Minibinder design against an SprT-like family protein

The target was an SprT-like family protein from the FCB group.

Target sequence: MNIPSAEYFEVFLDKIYHCKKPFEVKVRDRMPKTRMGSYSPSFYRINIYSKWIVACPLEEIAIHEYAHHIHWTEHEGHRRKGDDRMHGKNFWRIYSALMSNAIRLGLYNDNLIEDIVTK

Starting binder sequence: EQTLEEFLSGENAQIAEKVEDFVEDYYKKSGGDDDSEPDFFELHPIVTKAIKMLLKKLKKKKQ

Folding the sequences together gives this model.
Amino acid sequence: MNIPSAEYFEVFLDKIYHCKKPFEVKVRDRMPKTRMGSYSPSFYRINIYSKWIVACPLEEIAIHEYAHHIHWTEHEGHRRKGDDRMHGKNFWRIYSALMSNAIRLGLYNDNLIEDIVTK
Amino acid sequence: EQTLEEFLSGENAQIAEKVEDFVEDYYKKSGGDDDSEPDFFELHPIVTKAIKMLLKKLKKKKQ
């Protein structure tokens, strides 16, 4: 049981930053070649492609797509130009803050380095 | 309650500035277009590690 539910991710993301606009998470049992997740602005929907767990923590994918939601709904991301282009300056500001807070709150677990050192 | 502007300020702003430098350097070395999807295998682990290091550094200074 290593694939969390959509509700887990919804609670997880809300703990990091409470977005003013609602969103939903879908966990899809797929591994598309070109992306690990996606964000559908028309539906405020975050898609996590769960088979990518072999290459990336799913929480990291969730935070990436949540940054798109926050950018789209709270910071002019719908303009899609300049600093507000899809992966522009303002996306990375939001993503960085989300990851920082997730780590600060102990919600993102990465213990690879400590495990390697102790063995 | 917490506004986005407040969330993006303080320590988060300091870390974001360094992350922006990292991402800019990554695209410069790869020759890629920043309109493309980022490479989760390469870019995201580097950004995550940088954020962790910066948070530890700031924590030591603040006590």
């Amino acid at each position: 049981m290593n694939i969390p539910s959509a509700e887990y991710f919804e609670v997880f993301l809300d703990k990091i930053y409470h977005c003013k606009k609602p969103f939903e998470v879908k966990v899809r049992d797929r591994m598309p070649k070109t992306r690990m997740g996606s964000y559908s602005p028309s539906f405020y929907r975050i898609n996590i492609y769960s088979k990518w767990i072999v290459a990336c923590p799913l929480e990291e994918i969730a935070i990436h797509e949540y940054a798109h939601h926050i950018h789209w709904t709270e910071h002019e991301g719908h303009r899609r130009k300049g600093d507000d282009r899809m992966h522009g300056k303002n996306f990375w500001r939001i993503y960085s803050a989300l990851m920082s807070n997730a780590i600060r709150l102990g919600l993102y677990n990465d213990n690879l380095i400590e495990d390697i050192v102790t063995k | 309650e917490q506004t986005l502007e407040e969330f993006l300020s303080g320590e988060n702003a300091q870390i974001a500035e360094k992350v922006e430098d990292f991402v800019e350097d990554y695209y410069k070395k790869s020759g890629g277009d920043d309109d493309s999807e980022p490479d989760f295998f390469e870019l995201h682990p580097i950004v995550t590690k940088a954020i962790k290091m910066l948070l530890k550094k700031l924590k030591k200074k603040k006590q």

All structures and effects on binding described here were predicted by computer modelling, and none was measured.

Design 1. Val19Ala and Ser36Gln were made in the starting binder. Val19, in helix 2, lay against target Ser96, while loop residue Ser36 had no lasting contact. The variant showed poorer predicted binding. Ala19 hardly reached Ser96 and Gln36 stayed free, so lost packing probably outweighed new hydrogen bonds from binder Asn12.

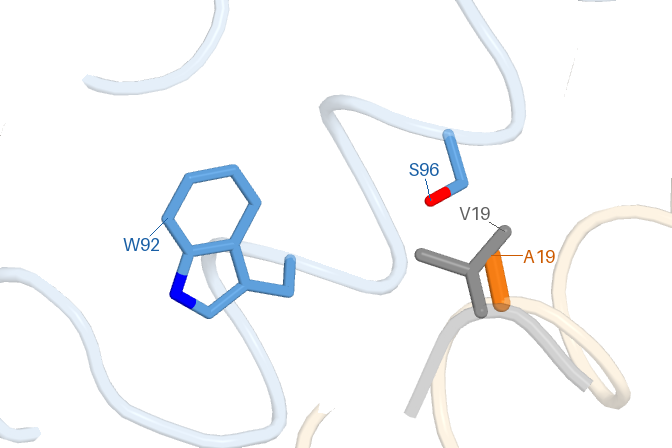
Val19Ala near target Trp92 and Ser96, with the old side chain gray, the new one orange and target residues blue. The close-ups each come from a single predicted structure, whose polar contacts are dashed; the description keeps to bonds found in a majority of the models.

Design 2. Glu20Asn changed a helix 2 residue resting on target Lys89, and Pro45Arg a helix 3 residue without stable contacts. The pair appeared beneficial to predicted binding, and this became the working design. Asn20 kept the packing and hydrogen-bonded to the Lys89 backbone, while Arg45 had no regular partner. Either that bond or removing a helix-straining proline may have helped.

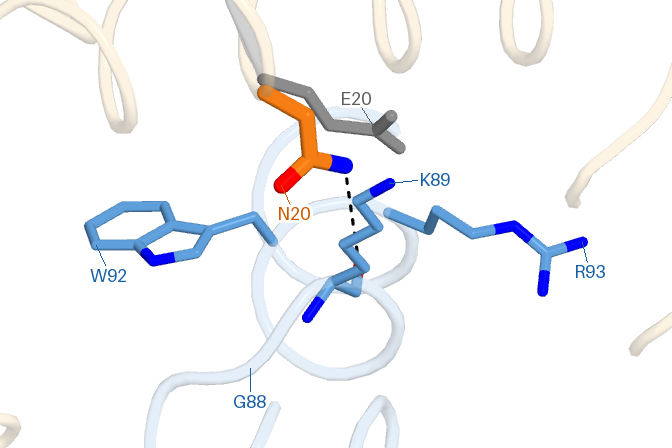
Glu20Asn near target Lys89, Trp92 and Arg93.

Design 3. Met53Gln and Leu55Gln both lay in helix 3, where only Leu55 engaged the target, at Ser100, Ile103 and Arg104. Computed affinity came out behind the working design. Gln55 hydrogen-bonded to the Ser100 backbone but left Arg104, and binder Thr48 lost its contacts with target Tyr95 and Tyr108. A polar amide may suit the patch around Ile103 poorly.

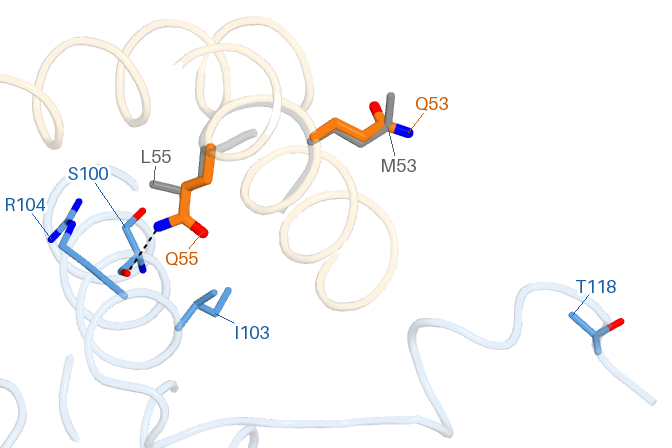
Leu55Gln and Met53Gln with target Ser100, Ile103 and Arg104.

Design 4. Glu1Gln, Leu8Ile and Glu11Gln were combined. Terminal Glu1 was free, Leu8 in helix 1 covered target Arg93 and Ile94, and Glu11 in helix 2 formed a salt bridge with target Arg104. The predicted effect was that binding got much weaker. Ile8 kept only Arg93, Gln11 moved to target Ala97 and Asn101, and binder Asn12 lost its hydrogen bond to Arg104. These losses may have compounded one another.

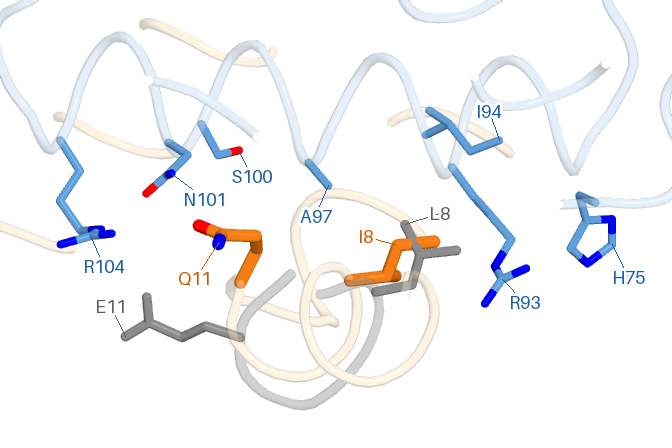
Leu8Ile and Glu11Gln near target Arg93, Ile94, Ala97 and Arg104.

Design 5. Ile15Arg replaced a helix 2 residue that grazed target Ser96, Ser100 and Arg104, and Arg45His replaced the unpartnered arginine. Following these substitutions, the binder was predicted to bind far more weakly. His45 met target Met36, but Arg15 placed a positive charge beside Arg104, which lost its bonds to binder Glu11 and Asn12. Charge repulsion was a plausible cause.

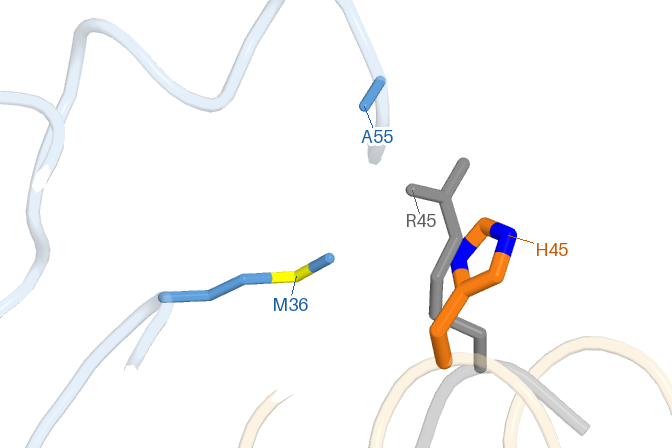
Arg45His near target Met36 and Ala55, with the old binder laid onto the new pose.

Design 6. Phe40Ile, His44Leu and Leu55Val all altered helix 3. Phe40 had touched target Met36 and His64, His44 had hydrogen-bonded to target Glu60 and Tyr95, and Leu55 had covered target Ser100, Ile103 and Arg104. The variant was a better predicted binder and became the working design. Ile40 now lay on target His87 and Trp92, Leu44 on His64, Trp92 and Tyr95, and Val55 on Ser100 and Ile103. Added nonpolar packing around Trp92 may explain the gain, though no substitution was tested alone.

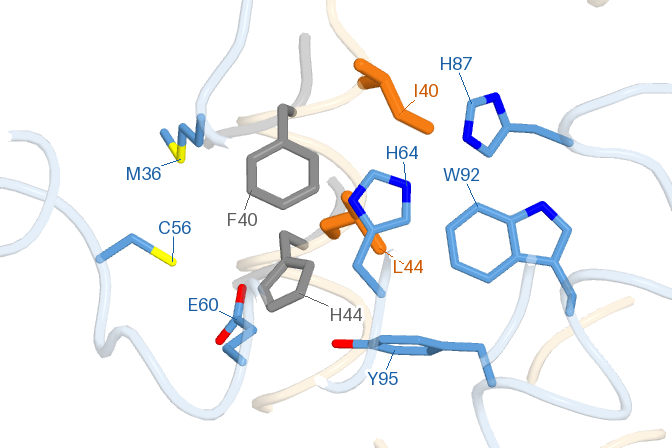
His44Leu and Phe40Ile among target His64, His87, Trp92 and Tyr95.

Design 7. Thr3Tyr changed a loop residue skimming target Tyr17 and Lys20, and Asn12Leu a helix 2 residue that touched target Ala97 and hydrogen-bonded to Arg104. The variant showed much poorer modelled binding. Tyr3 added no contact, and binder Gln2 lost its backbone bond to Lys20. Leu12 kept Ala97, but its hydrocarbon side chain could not bond to Arg104, which probably contributed.

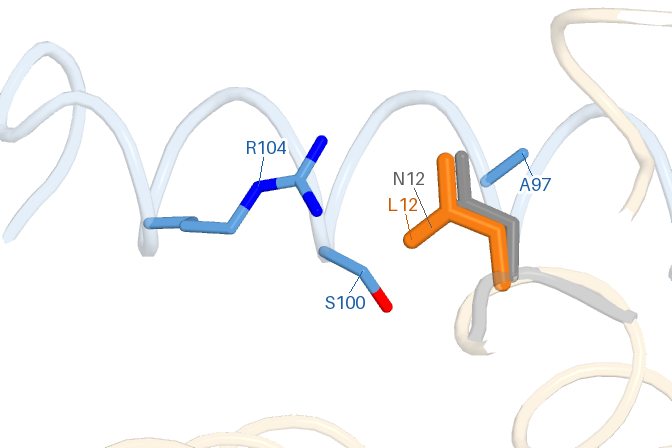
Asn12Leu near target Ala97, Ser100 and Arg104.

Design 8. Val47Leu enlarged a helix 3 residue lying against target Trp92. It appeared detrimental to predicted binding. Leu47 still touched Trp92, but binder Val19 no longer did, and binder Thr48 switched its hydrogen bond from target Tyr95 to Glu60. The larger side chain seemed to crowd its neighbors.

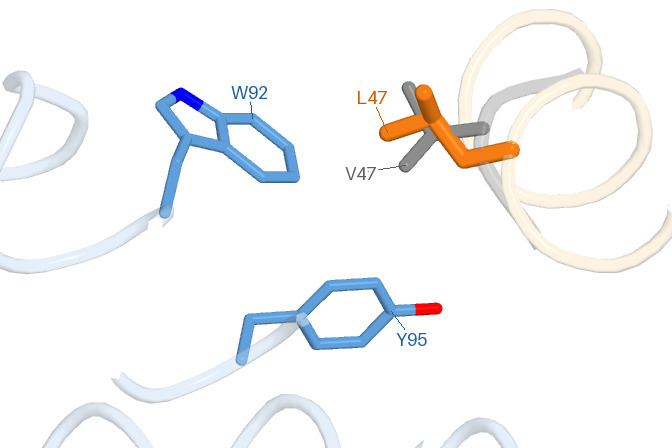
Val47Leu beside target Trp92 and Tyr95.

Design 9. Phe41Tyr added a hydroxyl to a helix 3 ring that rested on the target loop at Thr34, Arg35 and Met36. Predicted affinity came out ahead, making this the working design. Tyr41 gave up Thr34, reached target His64 and hydrogen-bonded to the Met36 backbone. Tyrosine probably suited this site because it offered both ring packing and a partner for the loop backbone.

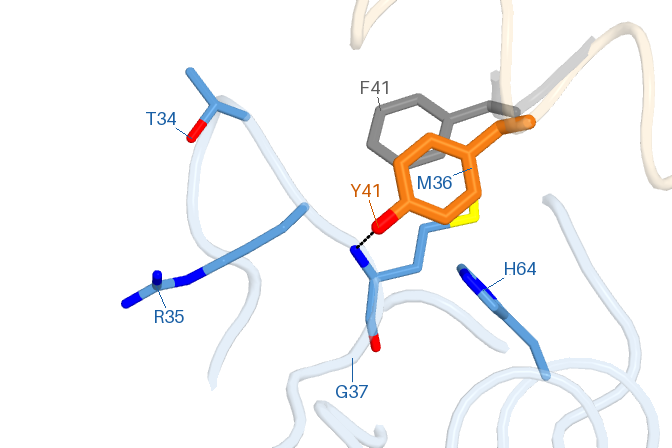
Phe41Tyr with target Arg35, Met36 and His64.

Design 10. Phe7Leu, Ser30Thr and Val55Leu were combined. Phe7 in helix 1 spanned target Tyr17, Ala97, Leu98 and Asn101, Ser30 in helix 2 was free, and Val55 touched target Ser100 and Ile103. Binding was expected to be neither stronger nor weaker, so none was kept. Leu7 retained only Tyr17 and Ala97, while Leu55 regained target Arg104. The effects may have been small or may have cancelled.

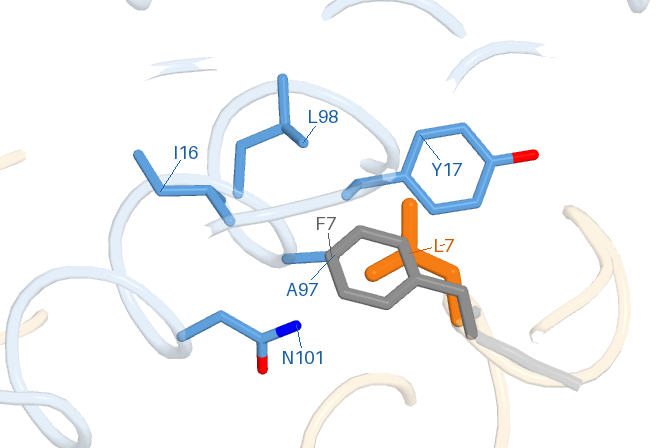
Phe7Leu near target Tyr17, Ala97, Leu98 and Asn101.

Design 11. Lys28Arg changed a helix 2 residue with no persistent target contact. Afterward, the binder was predicted to bind about as strongly as before, and Lys28 stayed. Arg28 carried the same charge and also lay away from the target, which probably explained the result.

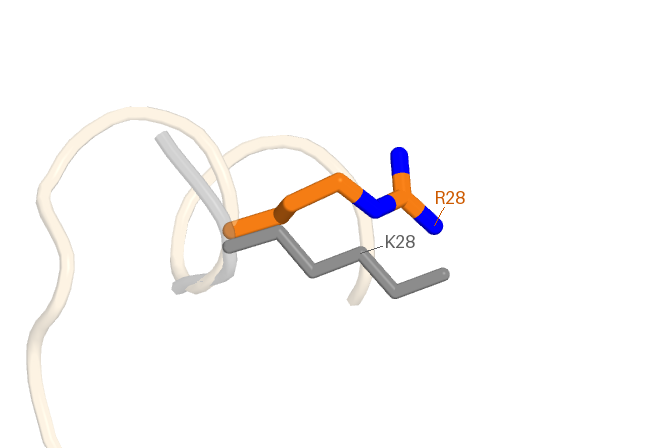
Lys28Arg, with no target residue close enough to be drawn.

Design 12. Glu11Asp shortened the helix 2 side chain that lay along target Arg104 and formed a salt bridge with it. The variant was about as good a predicted binder as the working design and was not adopted. Asp11 only brushed Arg104, suggesting that the bridge was dispensable, at least with a negative charge still nearby.

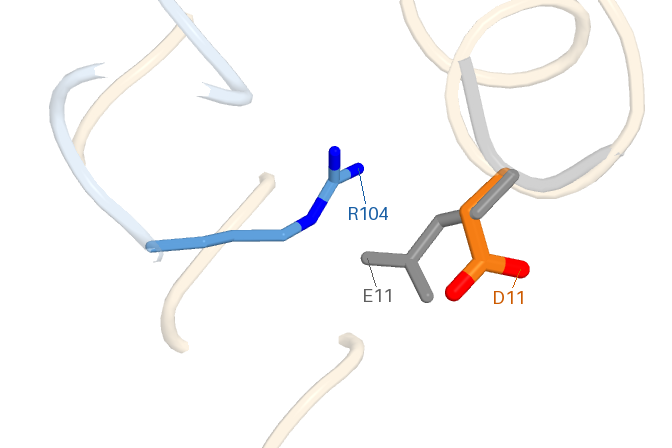
Glu11Asp beside target Arg104.

Design 13. Phe7Leu returned alongside Leu8Gly and Arg45Lys. Phe7 and Leu8 held their helix 1 contacts described above, and Arg45 by now touched target Pro57 and formed a salt bridge with Glu60. The variant showed poorer computed binding. Leu7 again covered less surface, Gly8 left target Arg93 and Ile94, and Lys45 scarcely reached Glu60. Since design 10 had tolerated Leu7, the other two were the likelier causes.

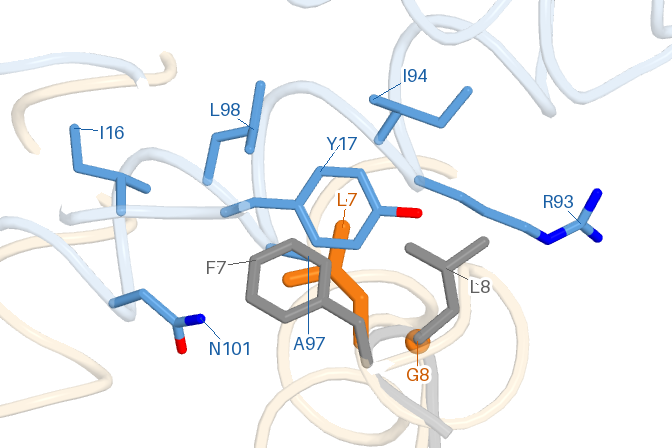
Phe7Leu and Leu8Gly near target Tyr17, Arg93, Ile94 and Ala97.

Design 14. Ala16Gly removed a helix 2 methyl group that touched target Arg93. It appeared inconsequential for predicted binding and was not kept. Gly16 made only a glancing contact with target Ser96, so the methyl probably contributed little.

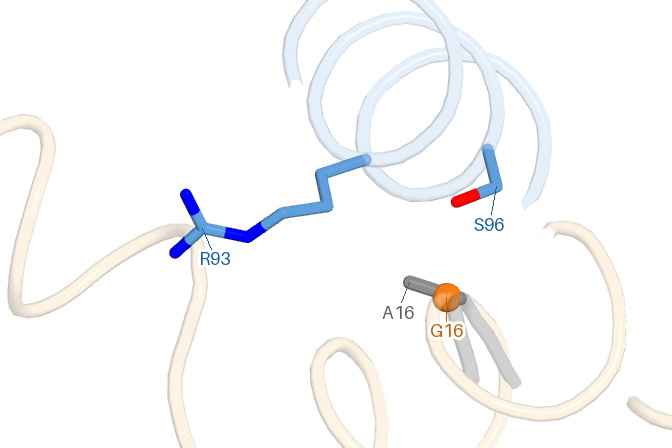
Ala16Gly near target Arg93 and Ser96.

Design 15. Leu4Val, Ala16Arg and Asp34Asn were combined. Leu4 in helix 1 nestled among target Tyr17, Ile70, Glu74 and His75, Ala16 touched target Arg93, and loop residue Asp34 was free. Modelled affinity came out far behind the working design. Val4 kept its backbone bond to Tyr17 but packed only against Glu74. Arg16 pressed against target Arg93, Ser96 and Ala97, and binder Asn12 and Asn20 lost their hydrogen bonds to target Arg104 and Lys89. An underfilled pocket and a displaced helix 2 were both plausible causes.

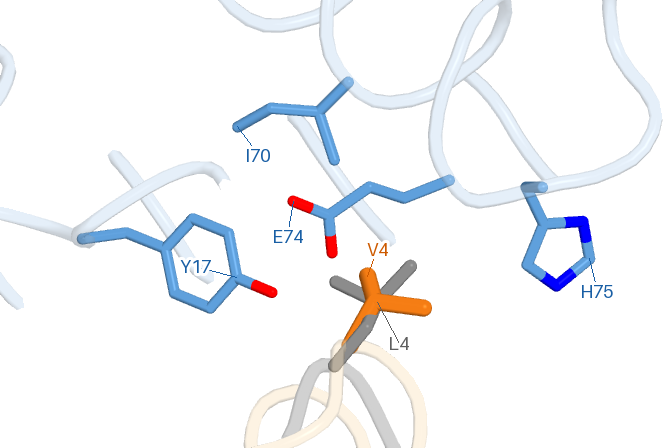
Leu4Val among target Tyr17, Ile70, Glu74 and His75.

Design 16. Gly32Met, in the loop, and Pro38Asp, at the start of helix 3, replaced residues then lacking stable contacts. The predicted effect on binding was negligible, and neither was kept. Asp38 touched target Thr34, and binder Tyr27 and Asp34 gained hydrogen bonds to target His87. The contacts did not explain why no benefit followed.

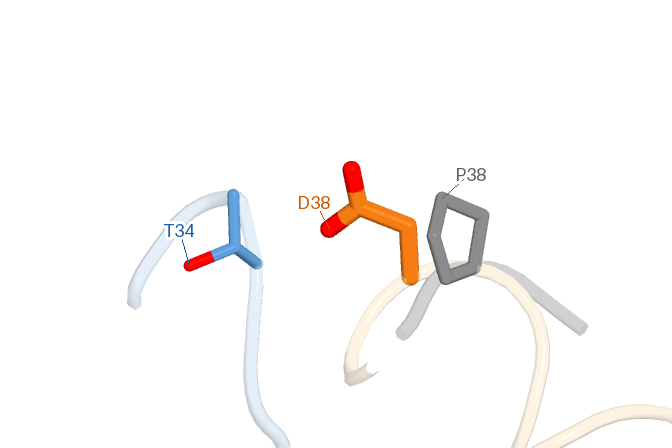
Pro38Asp beside target Thr34.

Design 17. Glu11Ala and Asn12Asp changed both helix 2 partners of target Arg104, the first salt-bridged and the second hydrogen-bonded. Following these substitutions, the binder was predicted to bind more weakly. Asp12 took over the salt bridge but left target Ala97, which Ala11 now touched. One charged partner apparently could not replace the original pair.

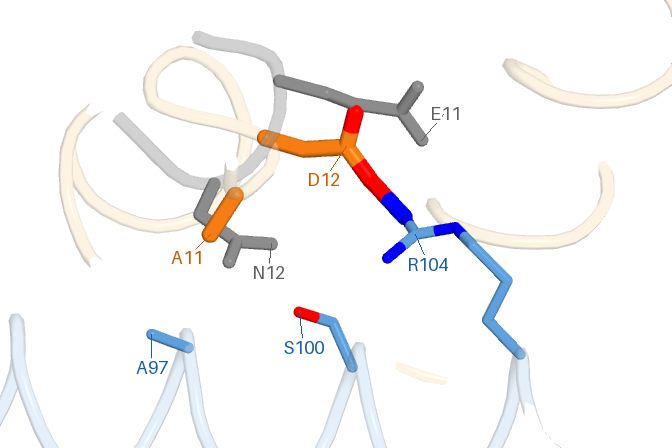
Asn12Asp and Glu11Ala near target Ala97, Ser100 and Arg104.

Design 18. Asp35Thr changed a free loop residue, and Leu44Arg a helix 3 residue lying against target His64, Phe91, Trp92 and Tyr95. The variant was about as good a predicted binder as the working design and was not adopted. Arg44 lost Phe91 but kept the other three, adding a hydrogen bond to His64 and a salt bridge with target Glu60. Its long chain probably stood in for leucine while Glu60 accommodated its charge.

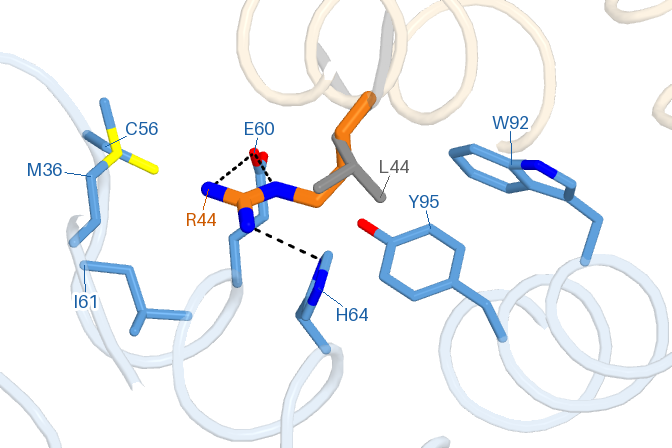
Leu44Arg among target Glu60, His64, Trp92 and Tyr95.

The best overall was design 9, carrying Glu20Asn, Phe40Ile, Phe41Tyr, His44Leu, Pro45Arg and Leu55Val. It was predicted to bind far better than the starting binder, with a confidently modelled interface.

Final binder sequence: EQTLEEFLSGENAQIAEKVNDFVEDYYKKSGGDDDSEPDIYELLRIVTKAIKMLVKKLKKKKQ

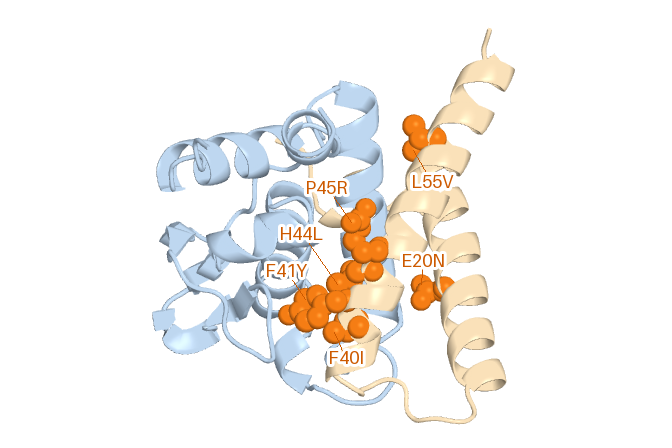
The whole final complex, with the target pale blue, the binder pale orange and side chains that differ from the start as orange spheres.

The predictions favored a nonpolar binder face along the target helix running from Trp92 to Ile103, built from Val19, Val23, Ile40, Leu43, Leu44, Val47, Ile51 and Val55. Size mattered, since valine beat leucine at binder position 47, whereas position 44 tolerated arginine and position 55 either valine or leucine. On binder helix 1, the predictions favored keeping Leu4 in the pocket by target Tyr17 and Leu8 over target Ile94, with phenylalanine or possibly leucine at position 7.

The favored polar contacts were binder Tyr41 with the target Met36 backbone, Asn20 with the Lys89 backbone, Arg45 with Glu60, and Asn12 with Arg104, beside an acidic residue at binder position 11. Of these, only the Tyr41 gain was isolated, although every large predicted drop included loss of the Asn12 hydrogen bond. Mostly on the evidence of combined substitutions, the predictions argued against shrinking binder residues 4, 8 or 19, placing glutamine at 55, or bringing arginine at 15 or 16 close to the target's own arginines.